Nanobody design against an Acidocella thioesterase superfamily protein

A lysine on a strand of the target, flanked by a histidine and an arginine, sat at the centre of the site on this thioesterase superfamily protein from Acidocella. All structures and binding outcomes described here were computed, and none was measured.

Target sequence: MQLSDFPLKSHDKIRYSDVDRQGHVNNAVFVTYLETARTDLLEQIVPGFWDSAYGIVAARLELDYRAELFWPGIVETGTALASIGRTSMVIEQAMFQEGRLVAQAKTVLVLIDAKTHKPVPVPDDLRAKLMAFVRPSA

Starting nanobody: QVQLVESGGGLVQAGGSLRLSCAASRSDVKILSMGWYRQAPGKQRELVADIYPDGNIEYADSVKGRFTIARDNAKNTAYLQMNSLKPEDTAVYYCNAVILLGRFQELWGQGTQVTVSS

Structure prediction before any mutation:
């Protein structure tokens, strides 16, 4: 598994305050890197999404820690859609440091009405834009 | 081939001030973050101040209120104003940056010595 296997890529600079005395990044911070990457992905696919009538909530996160993430450095995150359901999407992500796989994640996102916070069907025009970033299963 | 060039280090009396500068050697690169770290002999490199890509600034507790980091994006330059210097501030100070030039790269300067005498 490599970063180049993902259609969408993002990065974060590892913050000094997010590490322990041994220079290892706290495991909880991995969730923040994943969330930043997903936020960036939606803005890339649908410019202005965060100003729209829609919102996104995470319903489930599955996170596998594969290796430690060290300061100093950059974390790079690959993001792809695995599937798009009626009101939901499954996102696959992998985090790398200097080519080394450090984490893998699956996230279920639910599209909501930004005012009511209730789930809504993925509109056809949004679904079409998202389909360009679905990665075929191996 | 982008280099970070530090300047402004030297010898100063306790209570004094110094201003460090760090400039990227090329103006045509996108600088996502710039910051300052330091390393004293026999110790590990530690944060001084950093301006992260999202604009948030982090200071080490030991320098808060005495040091100020600033950035001039037009010149691709970062500054560290160091006031009320103490002997424990003695270290090699390194500029750090994240750039985008084809790919994301983290760069370190060669360091500038700051020595604070009592």
């Amino acid at each position: 598994m490599q970063l180049s296997d993902f259609p969408l890529k993002s990065h974060d600079k590892i913050r000094y305050s997010d590490v322990d005395r041994q220079g290892h990044v706290n495991n909880a911070v991995f969730v923040t890197y994943l969330e930043t990457a997903r936020t960036d992905l939606l803005e890339q696919i649908v410019p202005g999404f965060w100003d729209s009538a829609y919102g996104i909530v995470a319903a489930r996160l599955e996170l596998d820690y594969r290796a430690e993430l060290f300061w100093p450095g950059i974390v790079e995150t690959g993001t792809a859609l695995a599937s798009i359901g009626r009101t939901s999407m499954v996102i696959e992500q992998a985090m790398f440091q200097e080519g080394r796989l450090v984490a893998q994640a699956k996230t279920v996102l639910v599209l909501i009405d930004a005012k009511t916070h209730k789930p809504v069907p993925v509109p056809d025009d949004l679904r079409a834009k998202l389909m360009a970033f679905v990665r075929p299963s191996a | 081939q982008v280099q970070l060039v530090e300047s402004g280090g030297g010898l100063v009396q306790a209570g004094g001030s110094l201003r460090l500068s760090c400039a990227a050697s090329r103006s045509d690169v996108k600088i996502l973050s710039m910051g300052w770290y330091r390393q004293a002999p026999g110790k590990q490199r530690e944060l001084v101040a950093d301006i992260y890509p999202d604009g948030n600034i982090e200071y080490a507790d030991s320098v808060k209120g005495r040091f100020t980091i600033a950035r001039d994006n037009a010149k691709n330059t970062a500054y560290l104003q160091m006031n009320s210097l103490k002997p424990e501030d003695t270290a090699v100070y390194y500029c750090n940056a994240v750039i985008l030039l084809g790919r994301f790269q983290e760069l370190w300067g060669q360091g500038t010595q700051v020595t604070v005498s009592s």

Numbering is sequential along each chain, not by an antibody scheme. At the start, the target's Lys13 formed a salt bridge with binder Asp50 and hydrogen bonds with Ser33 and Asn96. CDR2 also reached target Arg15, Tyr16 and Ser17, while CDR3 and the framework covered Trp71 to Ile74. Each step mutated the binder and was compared with the parent sequence, the best design up to then.

Step 1. Val98Gln, in CDR3, was predicted to be severely damaging. The valine had packed against target Lys13 and Ile74, and the variant could not be placed with confidence. A longer, polar side chain probably fitted poorly into this snug spot.

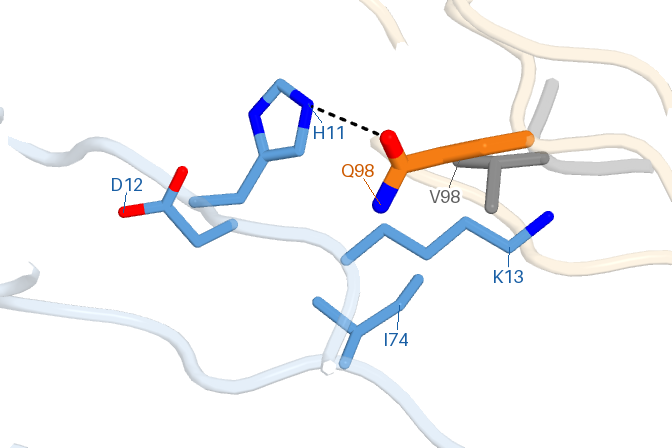
Val98Gln near target His11, Lys13 and Ile74, with the old side chain gray, the new one orange and target residues blue. In every panel, a dashed line is a polar contact in that particular model; the text counts only contacts that most of the models share.

Step 2. Leu32Ala + Tyr52Phe + Pro53Ile + Phe104Leu was also predicted to do severe damage. Binder Leu32 and Phe104 had rested on target His11, Pro53 on Lys13, and Tyr52 on Lys13 and Arg15, with a hydrogen bond to the Tyr16 backbone. No reliable pose remained, and no single mutation could be blamed.

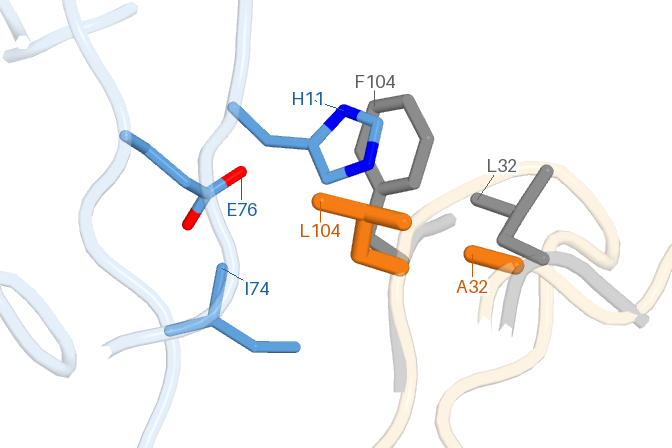
Phe104Leu and Leu32Ala laid onto the parent's pose, with target His11, Ile74 and Glu76.

Step 3. Leu32Tyr + Pro53Ser + Asn56Asp + Phe104Tyr was predicted to be advantageous and became the parent sequence. Both new tyrosines kept the packing on target His11, while Ser53 gave up the proline's contact with Lys13. In CDR2, Asn56 had only grazed target Arg15, whereas Asp56 formed a salt bridge with it. That charge pair was a plausible source of the gain, though it was not tested alone.

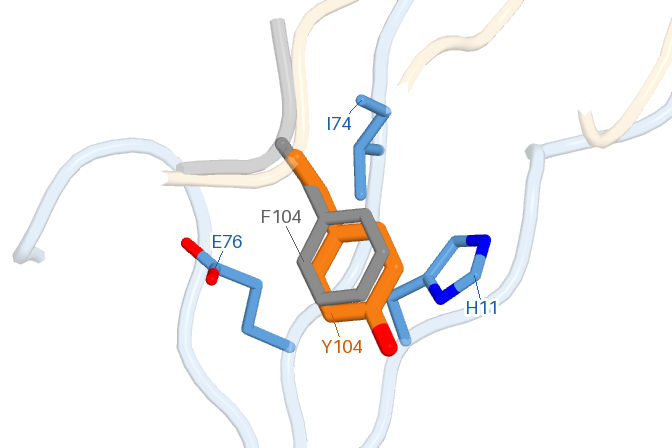
Phe104Tyr with target His11, Ile74 and Glu76.

Step 4. Tyr104Asn was heavily damaging in the prediction. The CDR3 ring had lain against target His11, and with a small polar amide in its place the complex had no dependable pose.

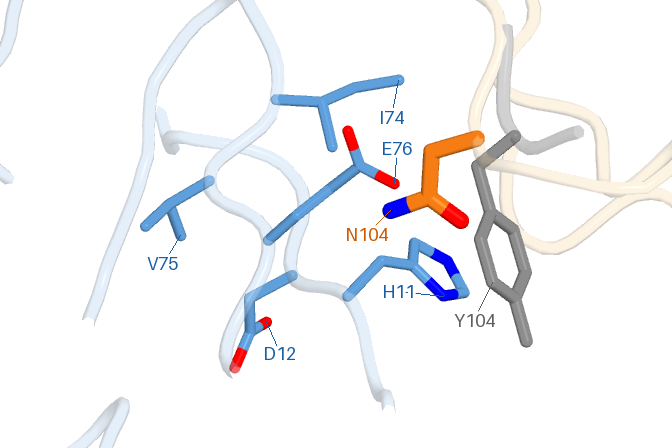
Tyr104Asn laid onto the parent's pose, with target His11, Ile74 and Glu76.

Step 5. Tyr104Ala was predicted to be tolerated, with no real change, so the parent kept its tyrosine. Alanine still packed on target His11, showing that the ring was dispensable. Asparagine's polarity, rather than its smaller size, may have been the trouble, but the contacts did not settle this.

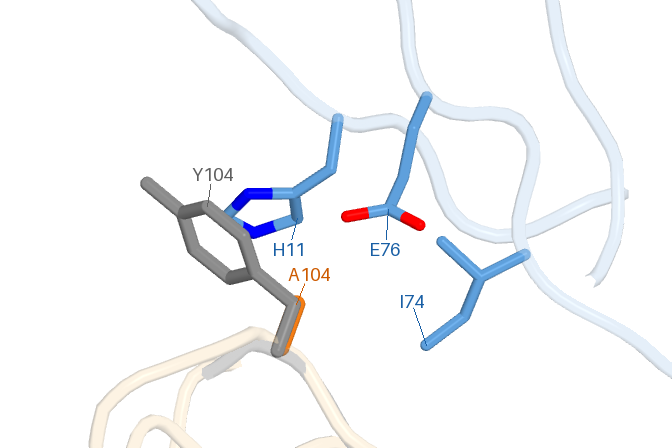
Tyr104Ala with target His11, Ile74 and Glu76.

Step 6. For Val98Trp, the prediction was severe damage. The valine's packing on target Lys13 and Ile74 gave way to an unresolved binding mode. Since both a polar and an aromatic replacement had failed, the likely constraint was space.

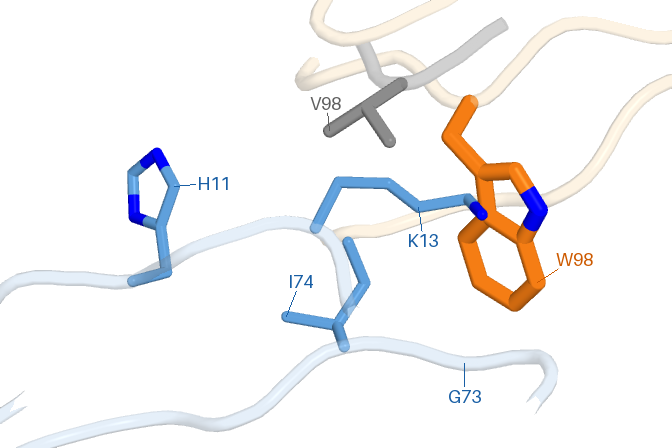
Val98Trp with target His11, Lys13, Gly73 and Ile74.

Step 7. Glu106Leu, in CDR3, was predicted to be advantageous and was carried forward. The glutamate had hydrogen-bonded to the backbone of target Gly73 and packed on Gly73 and Ile74, whereas leucine only packed on Gly73. The design improved despite losing contacts, perhaps because this uncharged patch offered little return for partly burying a carboxylate.

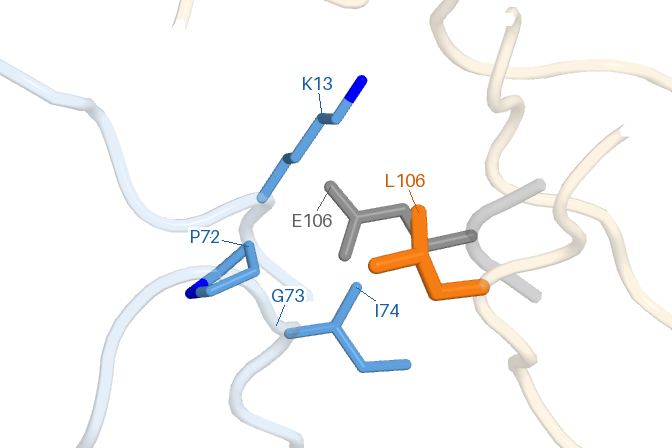
Glu106Leu with target Pro72, Gly73 and Ile74.

Step 8. Tyr52Phe, this time alone, was predicted to be neutral and was not kept. The CDR2 ring still lay on target Lys13 and Arg15, although binder Asp54 lost its salt bridge to Arg15. The hydroxyl seemed to matter little, and Asp56 may have sufficed as the arginine's partner.

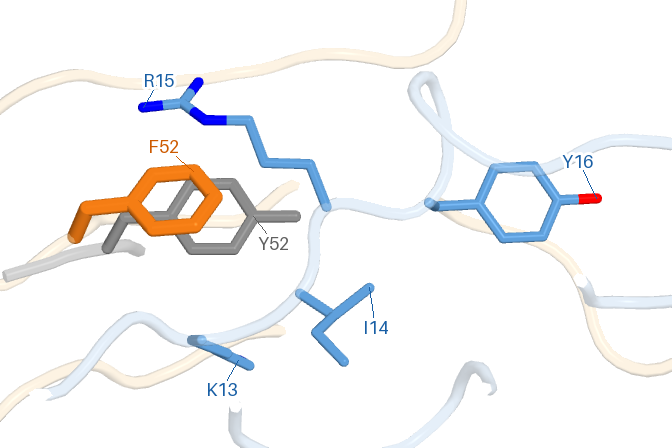
Tyr52Phe with target Lys13, Arg15 and Tyr16.

Step 9. Ser33Arg, in CDR1, came out as severely damaging in the prediction. The serine by now made only marginal contact with target Lys13, and the arginine variant had no trustworthy pose. A long, positive side chain beside that lysine probably brought both repulsion and crowding.

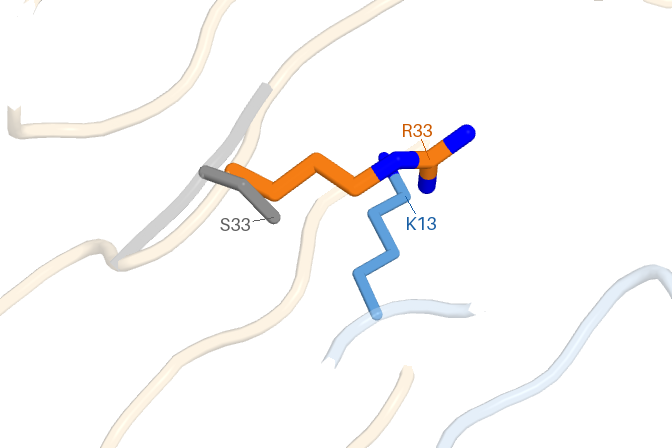
Ser33Arg laid onto the parent's pose, with target Lys13.

Step 10. Glu58His was predicted to be highly damaging. This CDR2 glutamate had packed on target Tyr16 and Ser17, hydrogen-bonding to the backbone of both and to the serine side chain. With histidine, no convincing complex emerged. A carboxylate suits exposed backbone amides at the start of a helix, a role that histidine probably could not fill.

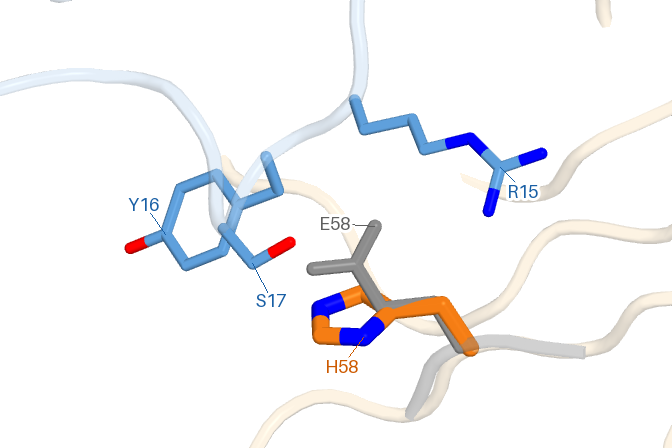
Glu58His laid onto the parent's pose, with target Arg15, Tyr16 and Ser17.

Step 11. Tyr32Asn was predicted to be tolerated but no better, leaving the parent unchanged. Asparagine packed on target His11, as tyrosine and leucine had before it, so this CDR1 position appeared undemanding.

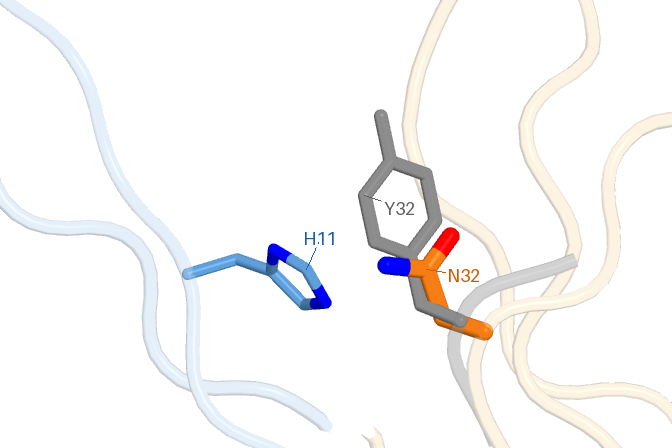
Tyr32Asn with target His11.

Step 12. Ser33Asp was advantageous by prediction and entered the parent sequence. Where serine had just brushed target Lys13, aspartate packed against it and hydrogen-bonded to His11. Elsewhere, binder Tyr104 gained a backbone hydrogen bond to target Glu76, and Val98 lost contact with Ile74. Set against the arginine result, this suggested that a short acidic side chain suited the lysine's surroundings, even without a salt bridge.

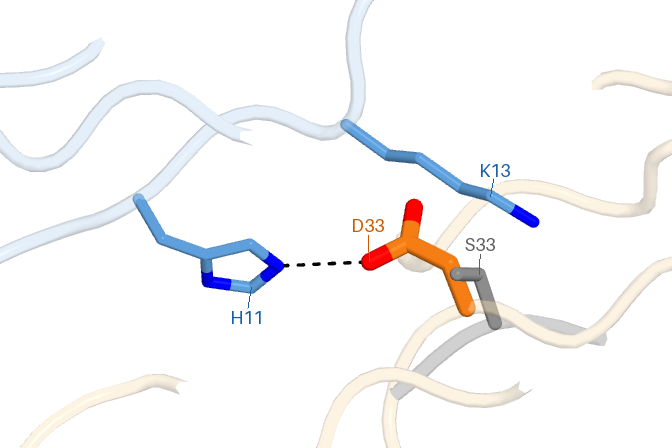
Ser33Asp with target His11 and Lys13.

Step 13. Ile31Val made no appreciable predicted difference and was left out. Neither side chain at this CDR1 position touched the target consistently, so trimming a methyl group had little to affect.

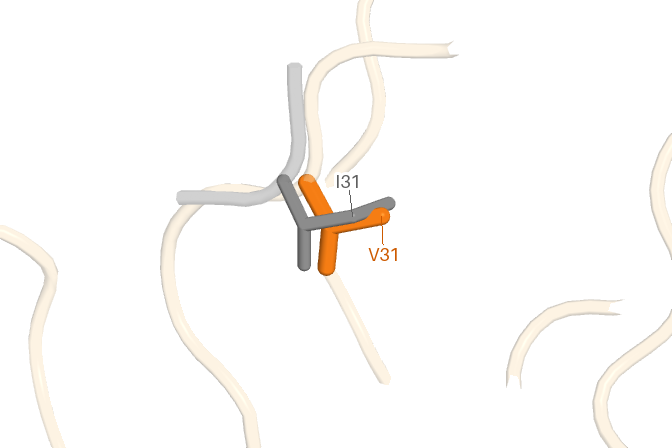
Ile31Val, with no target residue close enough to be drawn.

Step 14. Arg103Glu, in CDR3, was predicted to be tolerated, without a gain, and the arginine stayed. Its salt bridge to target Glu76 dwindled to a faint contact on reversing the charge. The pair probably contributed little, as is common for salt bridges exposed to solvent.

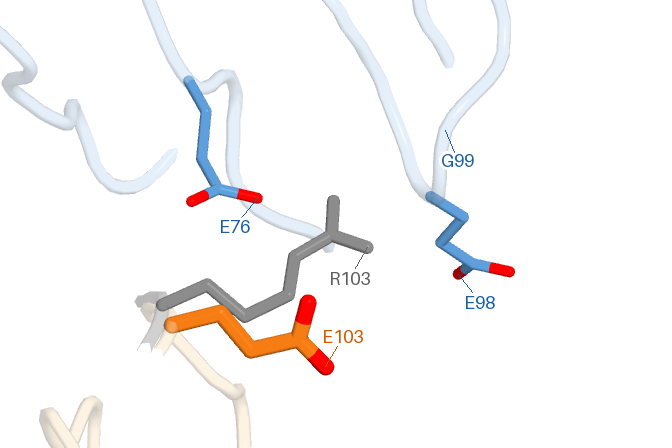
Arg103Glu with target Glu76, Glu98 and Gly99.

Step 15. Tyr52Phe + Glu58Thr + Gln105His + Leu106Gly was predicted to be severely damaging, and no credible pose was found. Binder Tyr52 had packed on target Lys13 and Arg15, Glu58 had bonded to Tyr16 and Ser17, Gln105 had skimmed Ile74, and Leu106 had covered Gly73. Steps 8 and 10 made the loss of Glu58 a likelier cause than Tyr52Phe, but the CDR3 mutations could also have contributed.

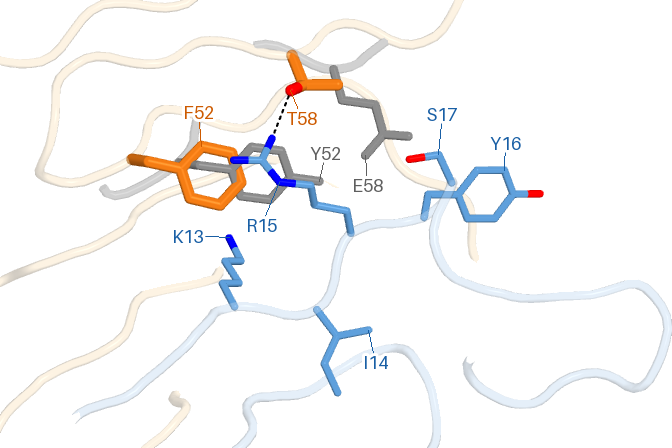
Tyr52Phe and Glu58Thr with target Lys13, Arg15, Tyr16 and Ser17.

The best design came from step 12 and carried Leu32Tyr + Ser33Asp + Pro53Ser + Asn56Asp + Phe104Tyr + Glu106Leu. It was predicted to be far better than the start, with a confidently modelled interface.

Final nanobody: QVQLVESGGGLVQAGGSLRLSCAASRSDVKIYDMGWYRQAPGKQRELVADIYSDGDIEYADSVKGRFTIARDNAKNTAYLQMNSLKPEDTAVYYCNAVILLGRYQLLWGQGTQVTVSS

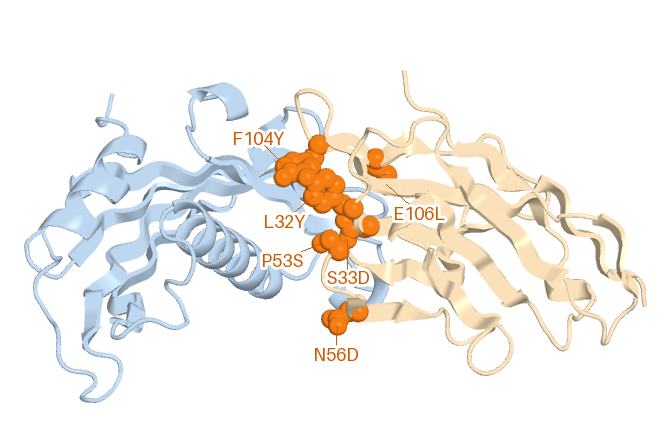
The whole final complex, with the target pale blue, the binder pale orange and side chains that differ from the start as orange spheres.

The predictions favored an acidic binder face around the target's Lys13 and Arg15: Asp33 and Asp50 by the lysine, Asp54 and Asp56 by the arginine, and an aromatic ring at 52 across both. They also favored Glu58 against target Tyr16 and Ser17, compact Val98 beside Lys13, and leucine over glutamate at 106 against Gly73. Binder Asn96 and the framework contacts of Tyr37, Leu47 and Trp108 persisted but were never varied. Binder positions 31, 32 and 103 accepted the changes tried singly, and 104 accepted alanine. The things to avoid, by these predictions, were arginine at 33, larger side chains at 98, asparagine at 104 and loss of the carboxylate at 58.